Refining a minibinder against threonylcarbamoyl-AMP synthase

The target is threonylcarbamoyl-AMP synthase from Bacillota, possibly a single domain of it.

Target sequence: MKYRHYAPKAPVTVVRGEPEKTAEYIKDRLGKNTGIICFEEFADMFPGHAVESIGRSDDKETQARRVFDALRSFDSKDVTEIFAQCPDETGIGFATANRLKKAAGFHIIDLEI

Starting binder sequence: QEDEDFYRAIIEIFMQGTREEKPIFREFLKAEMAFFKEYARRSGGGDEEEVEEMEELFEMLYALMEKDLEQQ

Modelled complex:
């Protein structure tokens, strides 16, 4: 394998789309032990689940700063899967989104199609 | 090669960024390098030469960003 799967042990899925739609998609697909990486304004939508906020959906600087620790946090958690909301992919968001996509092994659900 | 396309895109976006935006990319790349090193040790990457090459690439990109910021 030319590239490495630098990721939490649990499989990660990245969900691309409008923040409200991606949050609802994730909520509709919660399993018993699903972890979530989400924007701050949606953090209360997943009671009973492990949630890591990466900041507000319009705060790309905070997202870029938090994405690494959000991924690290799941190393010690008993989750069977992780869903992550995808940042807006312009500017620094391109880099943040790429880090999440690498963590997911490019397993991406694209709601904008 | 996929890594090369990503880093080319990052440099292009960095160069077009405002004075306020550029330090965020530098900070991100530093964190990305730390993340890569931490997880490379866990994954059993196999080829130490490839790991070293990636580290050298990260250091070169970081140095380019530092130099550009010093001239701004």
């Amino acid at each position: 394998m030319k590239y490495r799967h630098y990721a939490p042990k649990a499989p990660v899925t990245v969900v691309r789309g409008e923040p409200e739609k991606t949050a609802e998609y994730i909520k509709d697909r919660l399993g018993k032990n699903t972890g979530i990486i989400c924007f701050e304004e949606f953090a209360d939508m997943f009671p009973g689940h492990a949630v890591e906020s990466i900041g507000r959906s319009d705060d790309k600087e905070t997202q870029a700063r938090r994405v690494f620790d959000a991924l690290r946090s799941f190393d010690s958690k008993d989750v069977t899967e992780i869903f992550a909301q995808c940042p807006d992919e312009t500017g620094i968001g391109f880099a943040t989104a790429n880090r999440l996509k690498k963590a997911a092994g490019f397993h991406i659900i694209d709601l904008e199609i | 090669q996929e890594d090369e396309d990503f880093y080319r895109a990052i440099i292009e976006i960095f160069m077009q960024g405002t004075r306020e935006e550029k330090p965020i990319f530098r900070e991100f790349l530093k964190a990305e390098m730390a993340f890569f090193k931490e997880y490379a040790r866990r994954s059993g990457g196999g080829d130490e030469e490839e790991v070293e090459e990636m580290e050298e690439l990260f250091e070169m990109l970081y140095a380019l960003m530092e130099k550009d910021l010093e001239q701004q």

Nothing here is measured: every structure and every effect on binding is a model's prediction.

Problem: The first candidate is A31V+R42H. In the starting binder's second helix, Ala31 rests against target Phe68 and Arg42 forms a salt bridge with target Asp75. How does it fare?

Solution: It ranks far lower, with no reliable bound structure. Mostly uncharged histidine is a poor salt-bridge partner, but either replacement could be responsible. The start remains the working design.

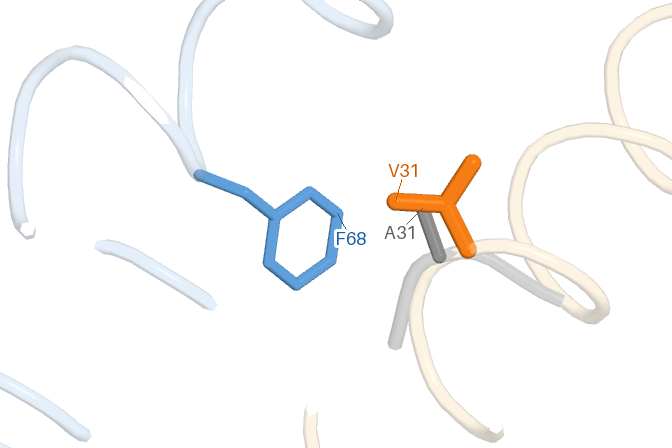
A31V beside target Phe68, with the old side chain gray, the new one orange and target residues blue. Each close-up shows one of several predicted models, with close polar atoms joined by dashes; the discussion ignores those that don't recur across predictions.

Problem: Binder Ala34, in the same helix, only grazes target Arg72. What does A34K do?

Solution: The rank is about the same. Lysine also just brushes Arg72, so it probably adds little, and it is not kept.

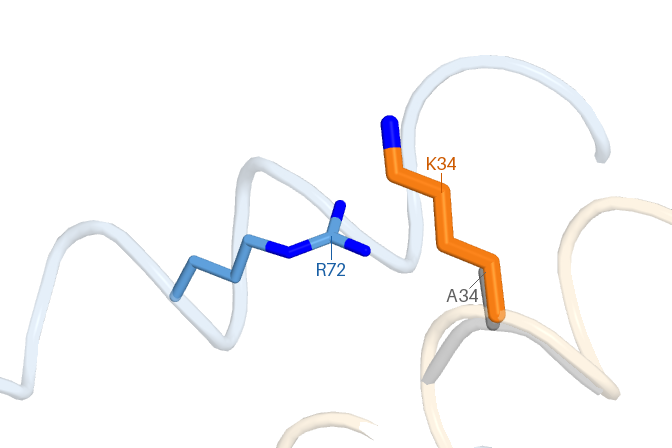
A34K near target Arg72.

Problem: Binder Phe35 sits among target Tyr6, Phe68, Leu71, Arg72 and Arg99, while Glu48, in the third helix, has no lasting contact. What follows from F35Y+E48P?

Solution: Predicted binding is essentially unchanged. Tyr35 keeps those neighbors and hydrogen-bonds to the backbone of target Tyr6, while Pro48 makes no steady contact. The bond may be worth little, or proline may offset it. Neither replacement is kept.

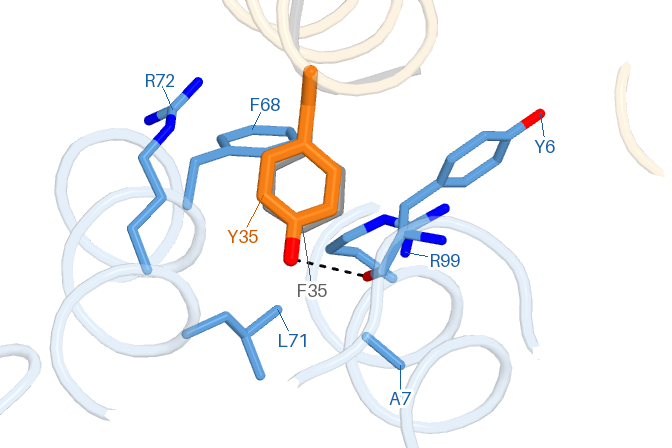
F35Y with target Tyr6, Ala7, Phe68, Leu71, Arg72 and Arg99.

Problem: In the second helix, binder Ile24 lies against target Glu61 and Ile92, and Phe36 against target Tyr6. How does I24T+F36H compare?

Solution: It is far inferior by the score and is dropped. No dependable binding arrangement emerges. Both side chains become more polar, plausibly costing hydrophobic contact, though their effects cannot be separated.

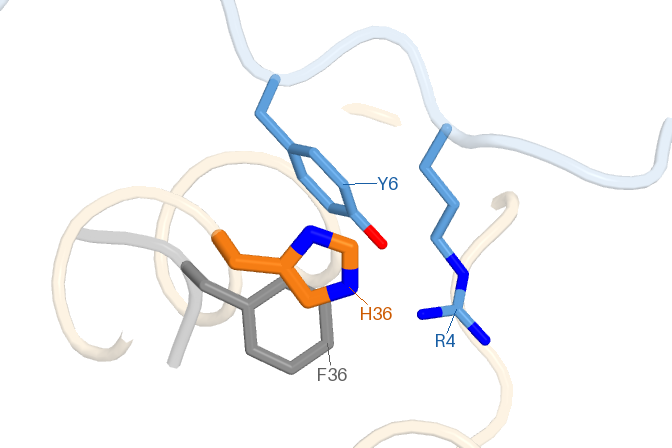
F36H laid onto the earlier design's pose, with target Arg4 and Tyr6.

Problem: Binder Ala31 touches target Phe68, and Glu38 pairs with target Arg72. What happens with A31V+E38R?

Solution: Predicted binding is weaker, so both are discarded. Val31 still meets Phe68, but Arg38 finds no steady partner, and packing on target Gly91, Ile92 and Leu71 thins. Putting a positive charge near Arg72 is a likely cost, although valine may contribute.

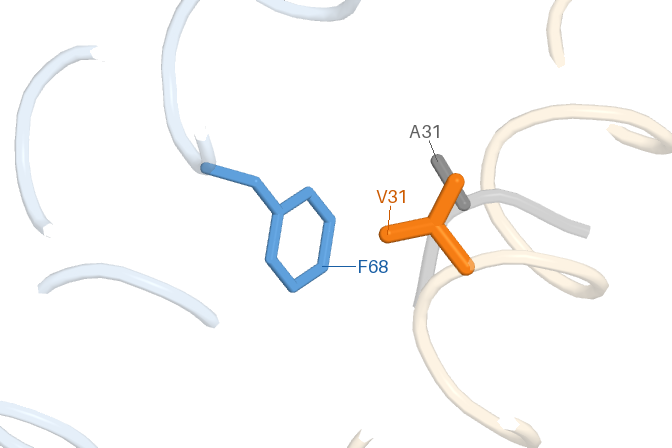
A31V against target Phe68.

Problem: Binder Lys30 has no stable target contact, and neighboring Ala31 touches only target Phe68. Where does K30R+A31L rank?

Solution: It ranks higher and becomes the working design. Leu31 reaches target Arg65 as well as Phe68, while Arg30 stays unengaged. Leucine, longer than valine and better suited to a helix, is the likelier contributor, though it is not tested alone.

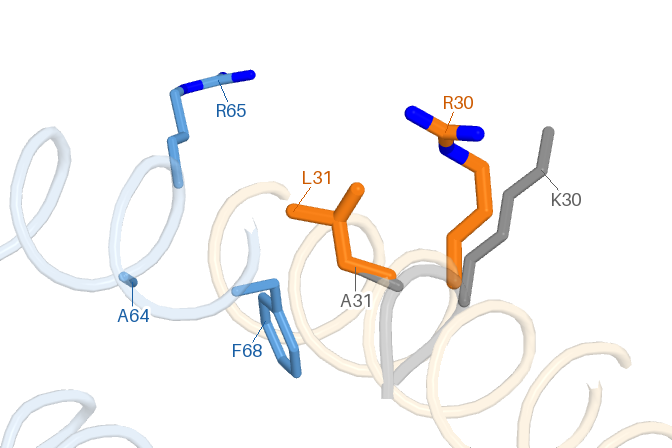
K30R+A31L with target Ala64, Arg65 and Phe68.

Problem: Binder Glu27 forms a salt bridge with target Arg65. What is the effect of shortening it with E27D?

Solution: The candidate is level by the score. Asp27 loses the bridge, suggesting that this pairing matters little. Glu27 stays.

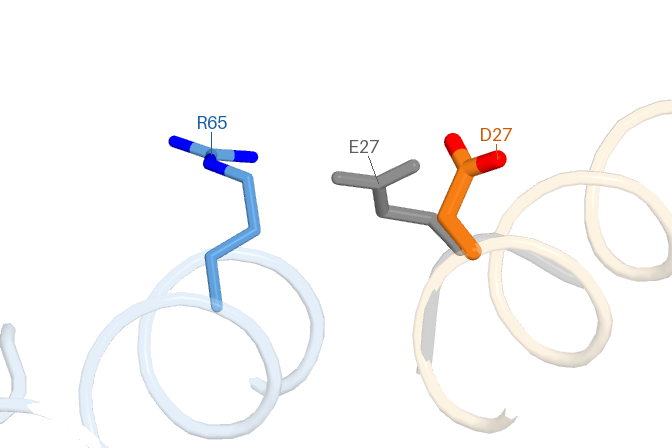
E27D near target Arg65.

Problem: Binder Phe28 nestles among target Ala64, Phe68, Ile92, Ala95 and Thr96, and Leu31 covers target Arg65 and Phe68. What does F28Y+L31F bring?

Solution: Predicted binding is much weaker, and neither is kept. Tyr28 hydrogen-bonds to the backbone of Ala95 but loses Ala64 and Thr96, while Phe31 loses Arg65. Binder Tyr39 also loses its hydrogen bond to target Asp75. Together, the bulkier side chains may overfill this nonpolar patch.

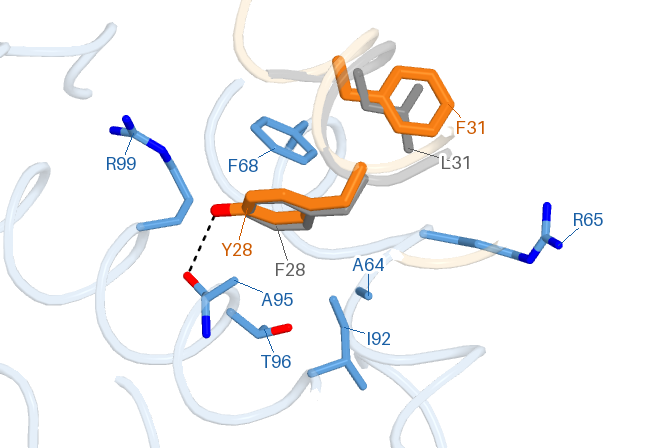
F28Y+L31F with target Ala64, Arg65, Phe68, Ile92, Ala95, Thr96 and Arg99.

Problem: Binder Ile24 contacts target Glu61 and Ile92, and Phe36 now leans on target Tyr3. How does I24L+F36D do?

Solution: It is inferior by the score and is set aside. Leu24 keeps the same partners, while Asp36 trades aromatic packing for a salt bridge with target Arg99. The bond from binder Tyr39 to target Asp75 also goes. The missing ring is the likelier cause, but is not isolated.

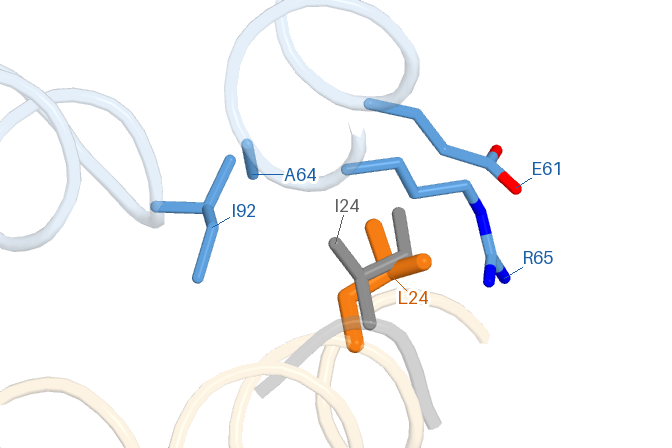
I24L with target Glu61, Ala64, Arg65 and Ile92.

Problem: Binder Glu38 pairs with target Arg72, while Arg42 now only skims target Asp75. What comes of E38Y+R42E?

Solution: The candidate ranks lower, leaving the working design as it is. Tyr38 lies against Arg72 without a charge to offer, and Glu42 has no steady contact. Both replacements remove a complementary charge, which may explain the decline.

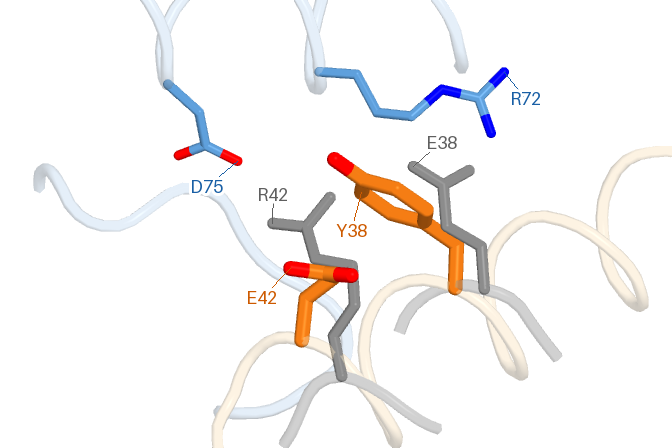
E38Y+R42E with target Arg72 and Asp75.

Problem: Binder Ala34 has no regular contact here. Glu50, in the third helix, packs against target Tyr3 and makes a backbone hydrogen bond with it. How does A34F+E50Y compare?

Solution: It ranks far lower and is rejected. Neither new ring settles on the target, the binder shifts, and links to target Arg65, Leu71 and Asp75 disappear. Losing the hold on Tyr3 may contribute, but the contacts do not show which replacement drives the shift.

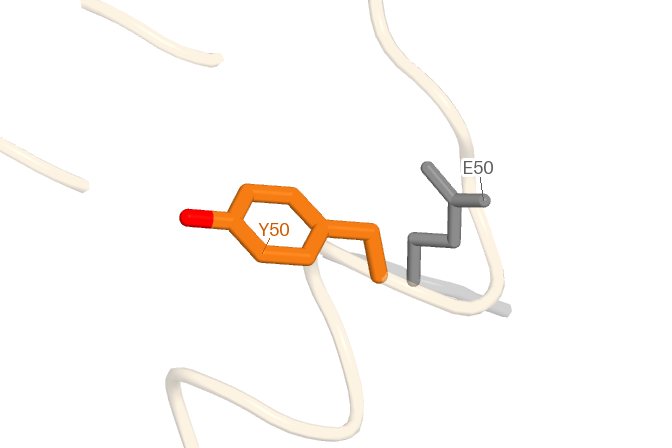
E50Y, with the old binder laid onto the new pose and no target residue close enough to draw.

Problem: In the first helix, binder Phe6 touches target Phe94, Ala95 and Asn98. Binder Phe35 touches target Phe68, Leu71, Arg72 and Arg99. What does F6Y+F35Y do?

Solution: Predicted binding is stronger, and both enter the working design. Binder Tyr6 retains Phe94 and Asn98. Tyr35 gives up Arg99 but packs on target Tyr6 and hydrogen-bonds to its backbone. That bond may help, yet it brought no net gain alongside E48P, so the credit remains with the pair.

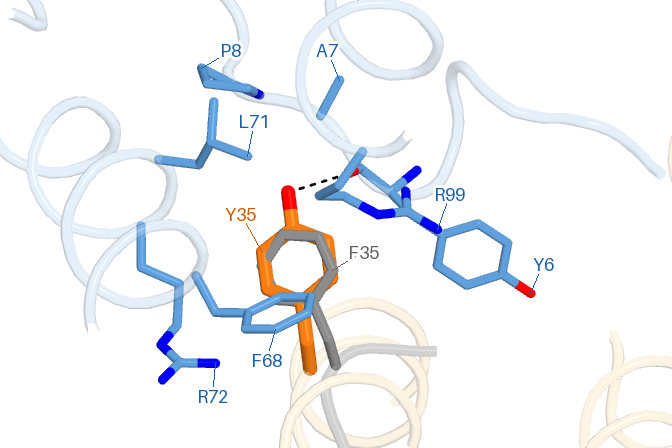
F35Y with target Tyr6, Ala7, Pro8, Phe68, Leu71, Arg72 and Arg99.

Problem: Binder Tyr6 rests on target Phe94 and Asn98. What happens with Y6E?

Solution: The candidate is far inferior by the score, so tyrosine stays. Glu6 gains a hydrogen bond to Asn98 and a salt bridge with target Lys102, but leaves Phe94. These polar links apparently cannot replace a ring against that hydrophobic surface.

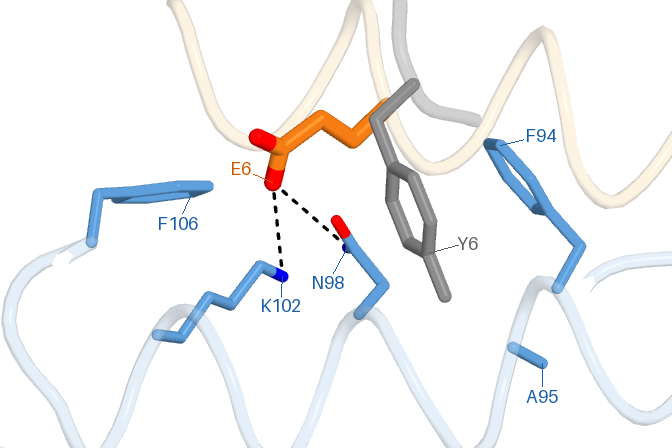
Y6E with target Phe94, Ala95, Asn98, Lys102 and Phe106.

Problem: Binder Tyr6 contacts target Phe94 and Asn98, while binder Tyr39 lies on target Tyr6 and Ala7 and hydrogen-bonds to target Asp75. Where does Y6W+Y39A rank?

Solution: It ranks much lower and is not adopted. Trp6 keeps both partners, adding a hydrogen bond to Asn98 and contact with target Lys102. Ala39 retains only target Tyr6, and packing loosens elsewhere along the second helix. Losing Tyr39's ring and hydroxyl is a plausible cause, though tryptophan's bulk could also interfere.

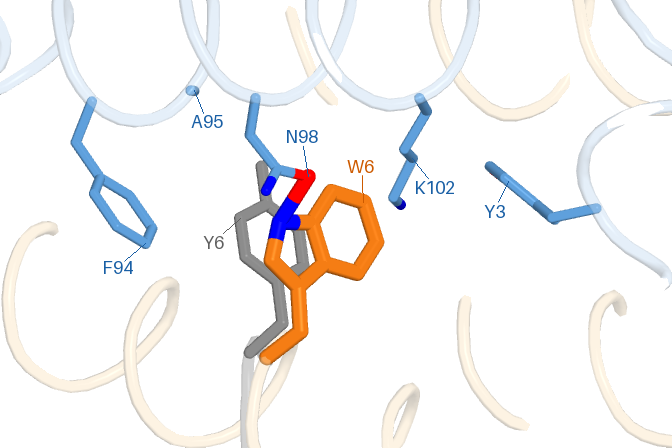
Y6W with target Tyr3, Phe94, Ala95, Asn98 and Lys102.

Problem: In the working design, binder Glu38 makes only glancing contact with target Arg72. What does E38D change?

Solution: It is superior by the score and is carried forward. Asp38 forms a salt bridge with Arg72. Binder Tyr35, Tyr39 and Glu50 also gain contacts with target Arg99, Arg72 and Tyr6, respectively. The shorter side chain seems to place the negative charge better.

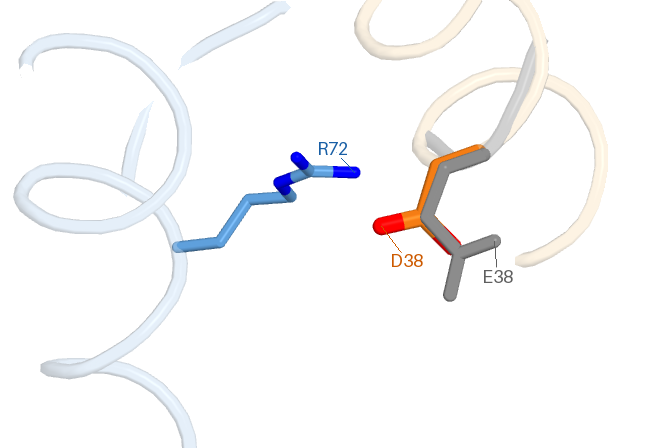
E38D beside target Arg72.

Problem: Binder Phe36 now packs against target Tyr6 and Arg99. How does F36H fare alone?

Solution: Predicted binding is far weaker, and phenylalanine stays. His36 holds no steady contact, and binder Tyr35 loses its backbone hydrogen bond and its packing on target Leu71 and Arg99. A nonpolar ring at position 36 appears to support its neighbor too, consistent with the earlier histidine and aspartate candidates.

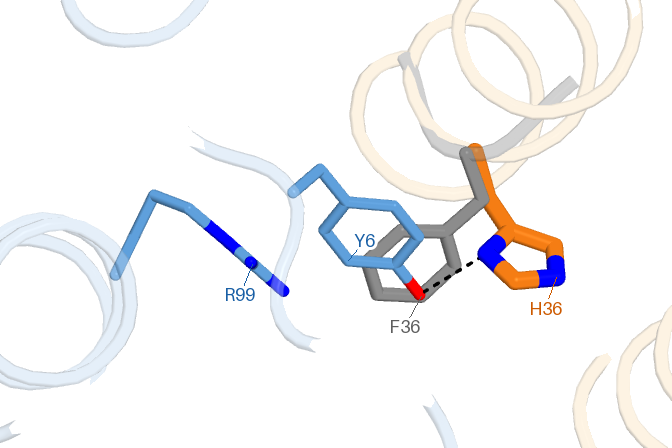
F36H with target Tyr6 and Arg99.

The best design carries F6Y+K30R+A31L+F35Y+E38D. It ranks far higher than the start, and its interface is predicted with confidence.

Final binder sequence: QEDEDYYRAIIEIFMQGTREEKPIFREFLRLEMAYFKDYARRSGGGDEEEVEEMEELFEMLYALMEKDLEQQ

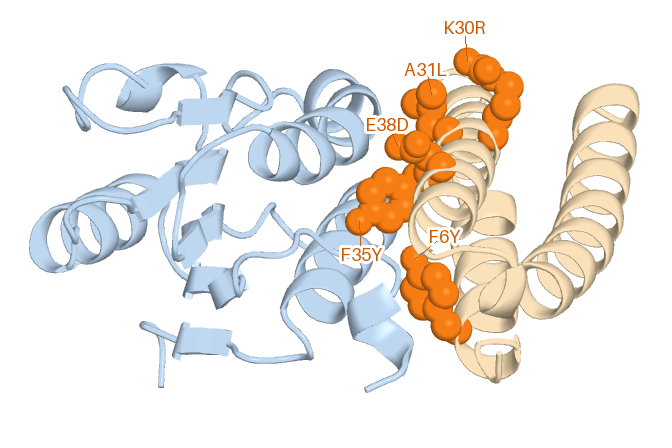
The whole final complex, with the target pale blue, the binder pale orange and side chains that differ from the start as orange spheres.

The predictions favor a binder whose second helix lays hydrophobic side chains across target Phe68 and Ile92, with isoleucine at 24, phenylalanine at 25 and 28, and leucine at 31. Further along, they favor Tyr35, Phe36 and Tyr39 around target Tyr6, with the two tyrosines hydrogen-bonding to its backbone and to target Asp75. The first helix covers target Phe94 with Ala9, Ile10, Ile13 and an aromatic ring at 6. Among the charges, aspartate at 38 facing target Arg72 has the clearest support. Binder Glu32 and Arg42 also pair with target Arg99 and Asp75, whereas the bridge from binder Glu27 looks dispensable.

The predictions disfavor trading the rings at 6 or 36 for polar side chains, even when a salt bridge results. On the less certain evidence of paired replacements, they also disfavor enlarging 28 and 31 together, trimming Tyr39, removing the negative charge at 38 or the positive one at 42, and adding rings at 34 and 50.